Redesigning a minibinder for a Lachnospiraceae nucleotidyltransferase domain protein

The target is a nucleotidyltransferase domain-containing protein from Lachnospiraceae.

Target sequence: MTAQVSKIVENDFRKRLERVLYLIESYGIRYSEIGVFGSYARNDYVAASDIDLCIITDYRPGLKVSGSLREDAEELNVDIVWITPDSFQNSDSRFMTNIRKDYRRVA

Starting binder: MTPEDEATFERLDALLAEEPEDEEAHRERLRAELSKLSARALNRYLDILFAAGIDGDGFEDYADVASERKAELKRERRAQ

Modelled complex:
């Protein structure tokens, strides 16, 4: 990937992230924090990568809301994961440990 | 959501309700069922579990297997 193409890709990813954050607010989803993890958070993604985004919350949206958000996020290649604050702080699973390792708060 | 996905969800629900004596065999059964789901169906099932409040110790074992499957699906997508 050339430096010029990389800058175009970087701007696209940032706009997709901003759009999903807006959508989360527009759906009325309450949260403790929102972060990214995975290749985007490590800055080692490629153009085809999705953005791995976790919503850290005790708010459990109904399936109509979570389904609509998921559909919107899919159009933006954003993969949303729901996590409780307790799990984020306390879980010893490999899944949660890997998220915390790369985690970068964005909201 | 296909009828096959719904049947797979029902089997996954049954697996999550088990108290297995052989945890490795149970994980392999869980992995086999999860492998039948598309990325979209897998994400839908995870949304269902979260809405239902399933996020304790049993979910953590499930989350590890599910995250491995999601990683496989992402690698397959990138290889295209």
């Amino acid at each position: 990937m050339t430096a010029q193409v990389s800058k175009i890709v970087e701007n696209d990813f940032r706009k997709r992230l901003e759009r999903v954050l807006y959508l989360i607010e527009s759906y009325g989803i309450r949260y403790s924090e929102i972060g990214v993890f995975g290749s985007y958070a490590r800055n080692d993604y490629v153009a085809a990568s999705d953005i791995d985004l976790c919503i850290i919350t005790d708010y459990r949206p109904g399936l109509k809301v979570s389904g609509s958000l998921r559909e919107d996020a899919e159009e933006l290649n954003v993969d949303i994961v729901w996590i409780t604050p307790d799990s984020f702080q306390n879980s010893d699973s490999r899944f949660m440990t890997n998220i915390r390792k790369d985690y970068r708060r964005v909201a | 959501m296909t009828p096959e996905d719904e049947a797979t969800f029902e089997r996954l629900d049954a697996l999550l309700a088990e108290e297995p004596e052989d945890e490795e065999a149970h994980r392999e059964r869980l992995r086999a069922e999860l492998s039948k789901l598309s990325a979209r169906a897998l994400n839908r099932y995870l949304d269902i579990l979260f809405a239902a409040g399933i996020d304790g110790d049993g979910f953590e074992d499930y989350a590890d297997v599910a995250s491995e499957r999601k990683a496989e699906l992402k690698r397959e997508r990138r290889a295209q």

All structures and binding changes here were computed from predicted interfaces, not measured.

The first round made L46Y+A63L in the binder. Leu46, on helix 3, had no steady target contact, while Ala63, on helix 4, touched the target's Phe95. The pair was a predicted gain for binding and became the current lead. Tyr46 settled against the target's Val81 and Trp82, hydrogen bonding to the Trp82 backbone, and Leu63 rested on Phe95. Both probably covered more hydrophobic surface, though this round could not divide the credit.

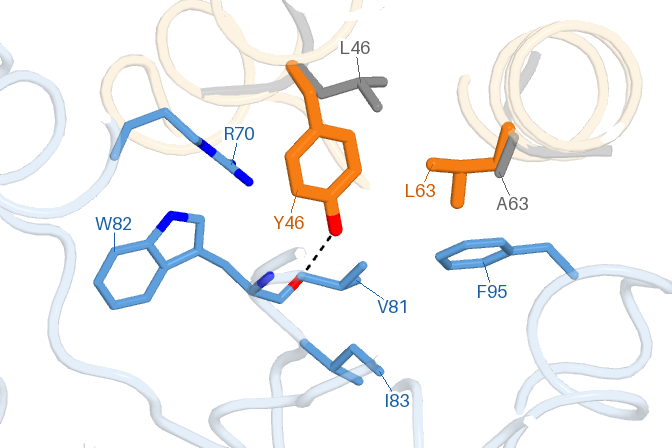
L46Y+A63L near the target's Val81, Trp82 and Phe95, with old side chains gray, new ones orange and target residues blue. Only one of the repeated predictions is pictured each time, with dashes for its possible hydrogen bonds; the discussion ignores those that don't recur across predictions.

Next came F50Q+K70Q. The binder's Phe50, on helix 3, lay among the target's Thr57, Arg60, Pro61, Trp82, Ile83 and Thr84, and its Lys70, on helix 4, formed a salt bridge with the target's Asp79. The pair likely made a far looser binder than the current lead. The model could not place it reliably. Losing a well-nestled ring, a positive charge or both could have been responsible.

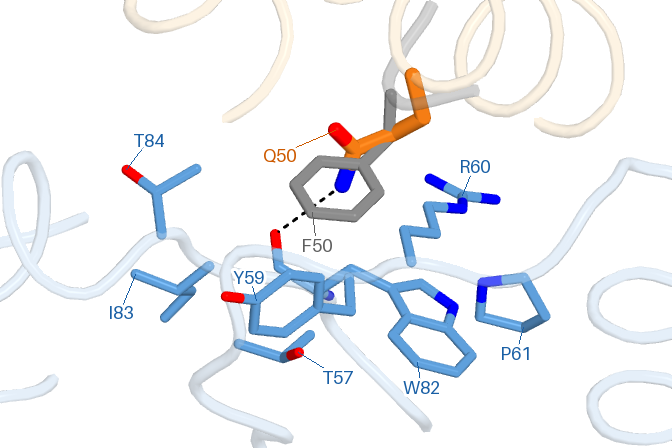
F50Q with the target's Arg60, Pro61, Trp82 and Ile83.

Round three tried E60F+D64Y on helix 4. Glu60 touched the target's Ser91 and Ser93, while Asp64 paired with its Arg94 and hydrogen bonded to the backbone of Arg94 and Phe95. This binder was predicted to engage the target much less tightly than the current lead. Both rings found target surface, but those polar bonds vanished, as did the salt bridge from the binder's Glu68 to Arg94. Added bulk apparently could not replace them.

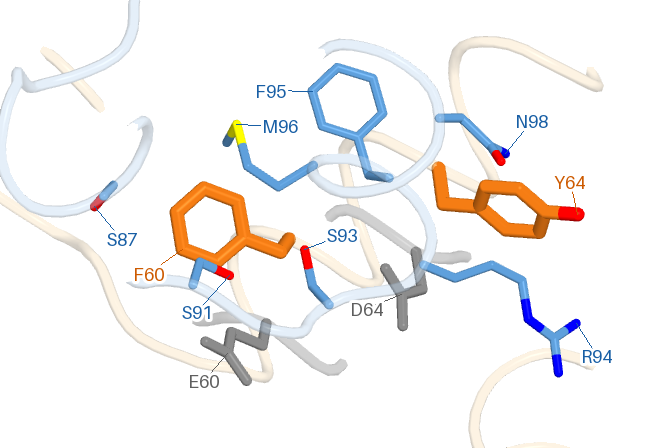
E60F+D64Y with the target's Ser91, Ser93, Arg94 and Phe95.

Y46A+K70R changed the tyrosine lying against the target's Val81 and Trp82 and the lysine paired with its Asp79. In the model, this yielded a far looser binder, with no trustworthy pose. Since arginine keeps the charge, removing the ring is the more obvious suspect, but arginine's different shape may also have mattered.

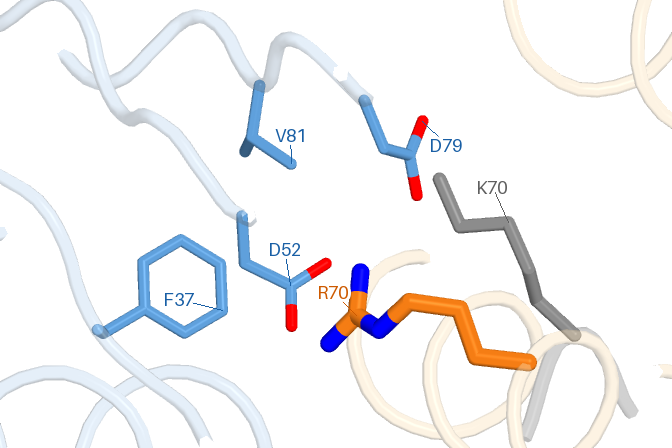
K70R, laid onto the earlier design's pose, with the target's Asp52, Asp79 and Val81.

Round five made A66F at a helix 4 position with no steady target contact. The substitution seemed favorable to predicted binding and joined the current lead. The new ring met the target's Phe95, which the binder's Tyr46 now reached too. Together with the binder's Leu63, they plausibly formed a hydrophobic cluster that shielded Phe95 from water.

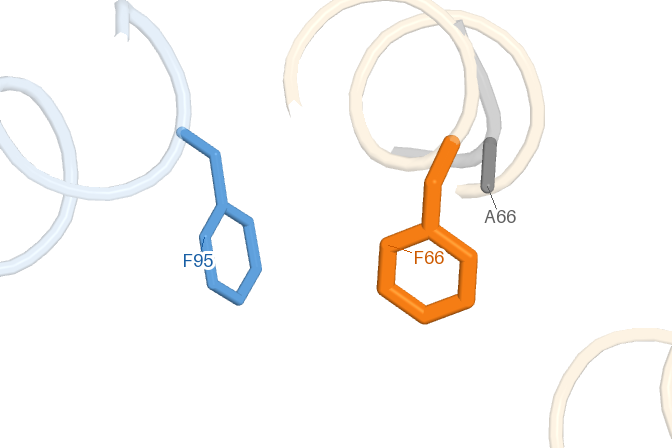
A66F beside the target's Phe95.

L63H replaced the binder leucine that now touched the target's Ser93 and Phe95. The modeled complex suggested that it greatly loosened binding. His63 still reached Phe95 but not Ser93, and the binder's Tyr46 lost its contact with the target's Val81 and its hydrogen bond to Trp82. A polar ring probably suited the cluster poorly.

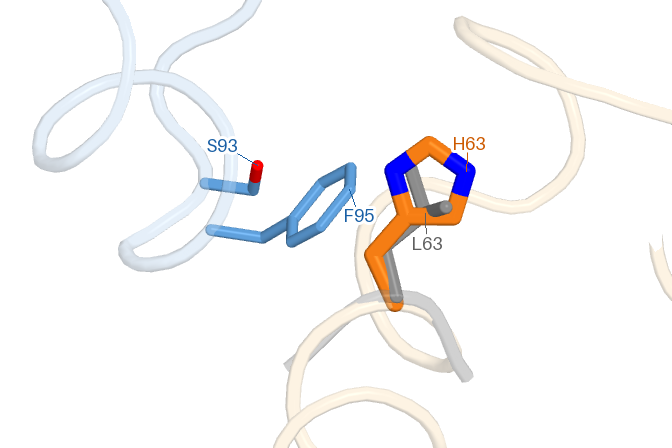
L63H with the target's Ser93 and Phe95.

Round seven tested N43R on helix 3, where the asparagine rested against the target's Arg70. It was a large predicted loss for binding, and no dependable pose emerged. A long, positive side chain beside another arginine could have caused both crowding and repulsion.

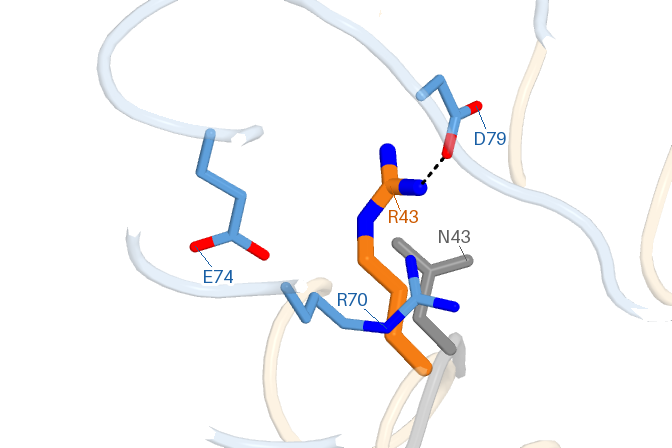
N43R with the target's Arg70, Glu74 and Asp79.

D55E lengthened a binder loop residue that formed a salt bridge with the target's Arg60 and a hydrogen bond with its Ser87. It likely made the binder neither tighter nor looser, and the current lead stayed. Glu55 kept the salt bridge but dropped the hydrogen bond, suggesting that charge mattered more here than exact length.

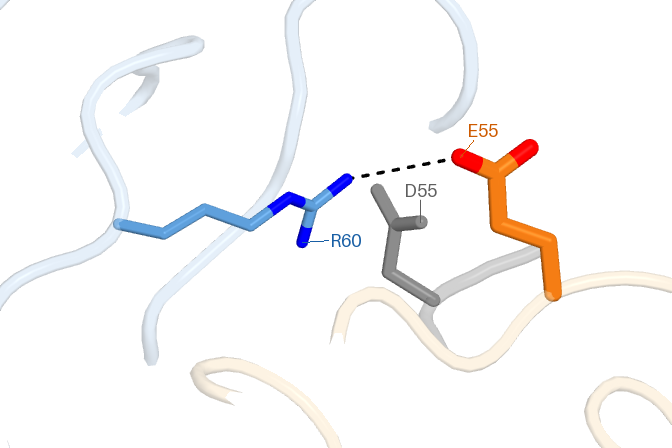
D55E and the target's Arg60, with the old binder laid onto the new pose.

Round nine returned to the binder's Leu63, against the target's Ser93 and Phe95, with L63F. This binder was expected to engage the target about as tightly as the current lead, which kept its leucine. Phe63 contacted Phe95, and Tyr46 held on to its partners. Another large hydrophobic side chain could apparently do the same job.

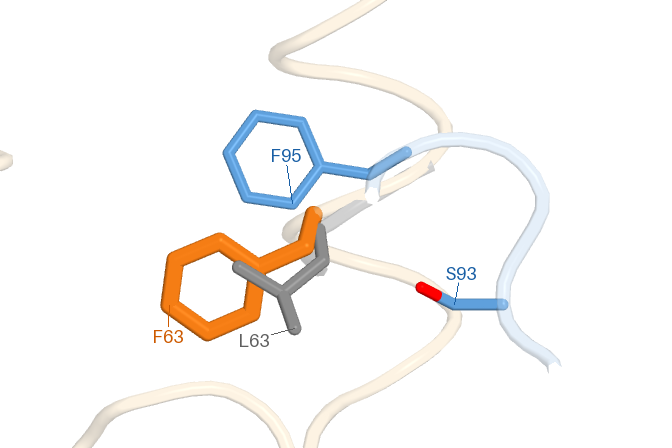
L63F with the target's Ser93 and Phe95.

E60D+L63D altered the binder's Glu60, which touched the target's Ser93, along with the leucine against Ser93 and Phe95. The pair yielded a looser binder in the prediction. Asp60 made no steady contact, Asp63 only grazed Phe95, and the binder's Tyr46 again lost its Val81 contact and backbone hydrogen bond. A short acid seems a poor partner for an aromatic ring, although either substitution could have contributed.

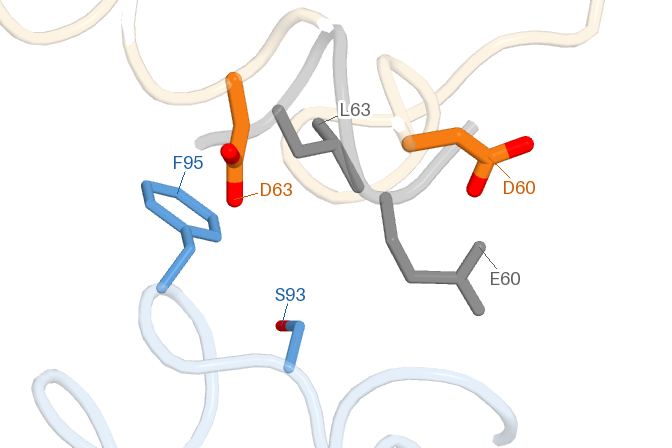
E60D+L63D with the target's Ser93 and Phe95.

Round eleven, L63A, returned that same leucine beside the target's Ser93 and Phe95 to the starting alanine. It appeared strongly unfavorable to modeled binding. Ala63 hardly reached Phe95, and Tyr46 slipped in the same way. Made alone, this reversal suggested that hydrophobic bulk at binder position 63 supported the current lead. The contacts did not explain why it cost more than the aspartate pair.

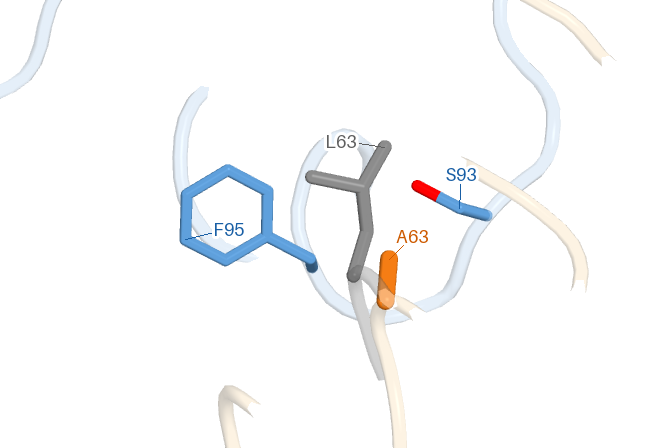
L63A with the target's Ser93 and Phe95.

R40E+L63M reversed the charge of a helix 3 arginine paired with the target's Glu74, and again replaced the leucine against its Ser93 and Phe95. The modeled complex suggested much looser binding. Glu40 found no steady partner, and although Met63 touched Phe95, the binder's Phe66 no longer did. Repulsion from Glu74 and a disturbed cluster were both plausible causes, so methionine itself could not be judged.

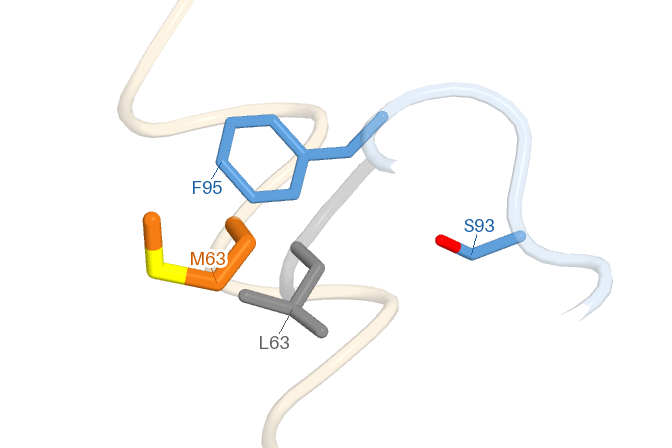
L63M with the target's Ser93 and Phe95.

Round thirteen made S67G, removing a helix 4 side chain that touched the target's Phe95. This was a predicted gain for binding and was carried into the current lead. Gly67 only brushed Phe95, and the binder's Asp47 lost a hydrogen bond to the target's Trp82, so the contacts did not explain the gain. Glycine usually destabilizes helices, but here it may have given Phe95 room.

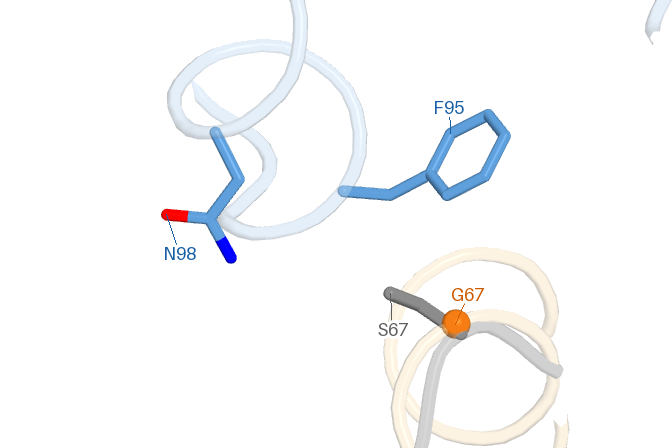
S67G with the target's Phe95 and Asn98.

N43Q+E60D lengthened the binder residue against the target's Arg70 and shortened the one against its Ser93. The pair likely made a looser binder than the current lead. Gln43 still touched Arg70, and Asp60 added hydrogen bonds to the target's Ser91 and Asp92 backbone. However, the binder's Asp64 lost its bond to the Phe95 backbone, and its Phe50 traded the target's Pro61 for Thr57. Those shifts may have outweighed the new bonds.

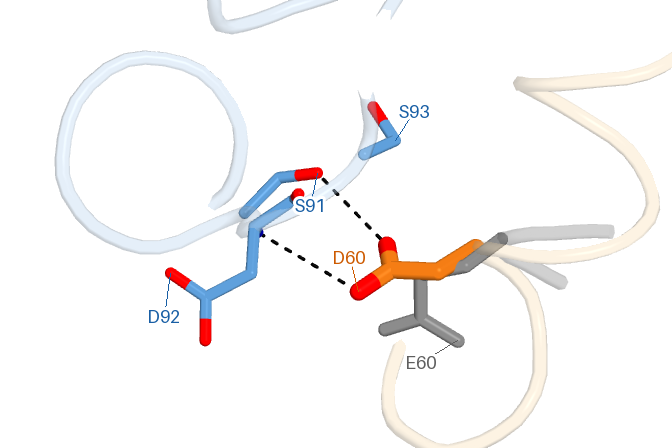
E60D with the target's Ser91, Asp92 and Ser93.

Round fifteen tried D47L+K70H. The binder's Asp47, on helix 3, formed a salt bridge with the target's Arg70, while its Lys70 sat near that arginine and paired with the target's Asp79. This binder was predicted to engage the target far less tightly than the current lead. Leu47 touched the target's Ser66 and Trp82, and His70 scarcely reached Asp79 and Val81. Both salt bridges disappeared, along with those from the binder's Arg40 and Asp55, probably costing more than leucine's packing returned.

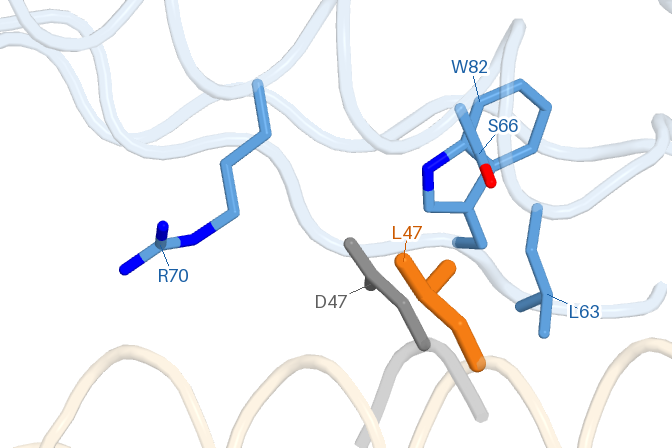
D47L with the target's Ser66, Arg70 and Trp82.

D47E+R77Y changed the same aspartate, paired with the target's Arg70, and a helix 4 arginine paired with its Asp50. The prediction yielded a far looser binder whose position on the target was uncertain. Glutamate kept the charge but may have been too long, while tyrosine could not form the salt bridge. Neither effect was tested alone.

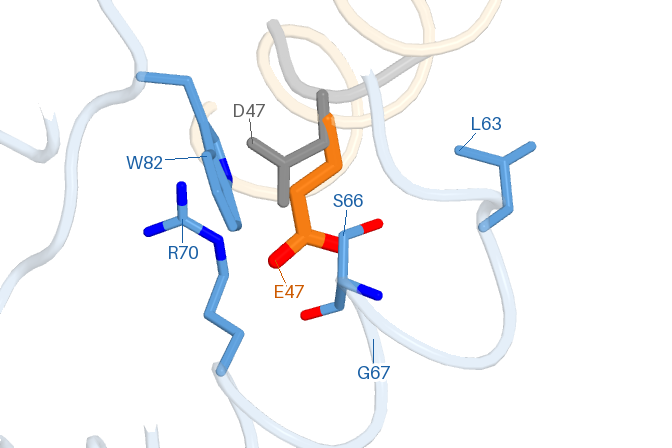
D47E, laid onto the earlier design's pose, with the target's Ser66, Arg70 and Trp82.

The best design overall came from round thirteen and carried L46Y+A63L+A66F+S67G. It had a confidently modeled interface and far better predicted binding than the starting binder.

Final binder: MTPEDEATFERLDALLAEEPEDEEAHRERLRAELSKLSARALNRYYDILFAAGIDGDGFEDYLDVFGERKAELKRERRAQ

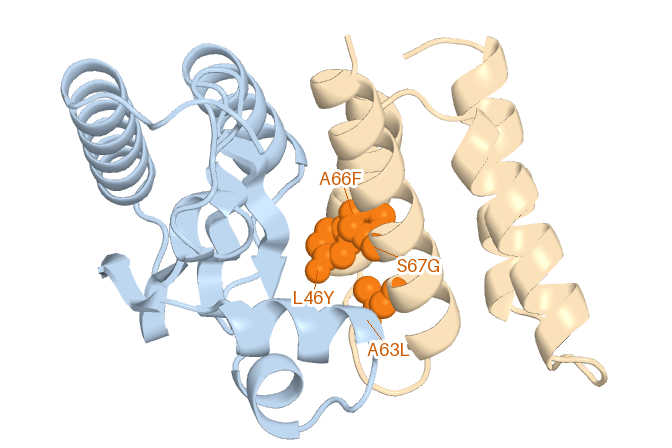
The whole final complex, with the target pale blue, the binder pale orange and the side chains that differ from the start as orange spheres.

For this target, the predictions favor a hydrophobic cluster around its Phe95. On the binder, that means leucine or phenylalanine at 63, phenylalanine at 66 and glycine rather than serine at 67. Tyr46 links this cluster to the target's Val81 and Trp82, while the binder's Phe50 covers the patch around the target's Pro61, Trp82 and Ile83.

Around those side chains, the predictions favor complementary charges. The binder's Asp47 faces the target's Arg70, either acid at 55 meets its Arg60, and Asp64 and Glu68 meet its Arg94. The binder's Arg40 pairs with the target's Glu74, while its Lys70, Lys74 and Arg77 line the target's acidic patch of Asp50, Asp52 and Asp79. Most of these were changed only in pairs or not at all, so their individual worth is uncertain.

The clearest things to avoid in the modeled binder are alanine or histidine at 63 and arginine at 43. Designs that traded salt bridges for neutral side chains also fared poorly, whereas new hydrophobic bulk was predicted to help where it replaced alanine or a residue with no steady contact.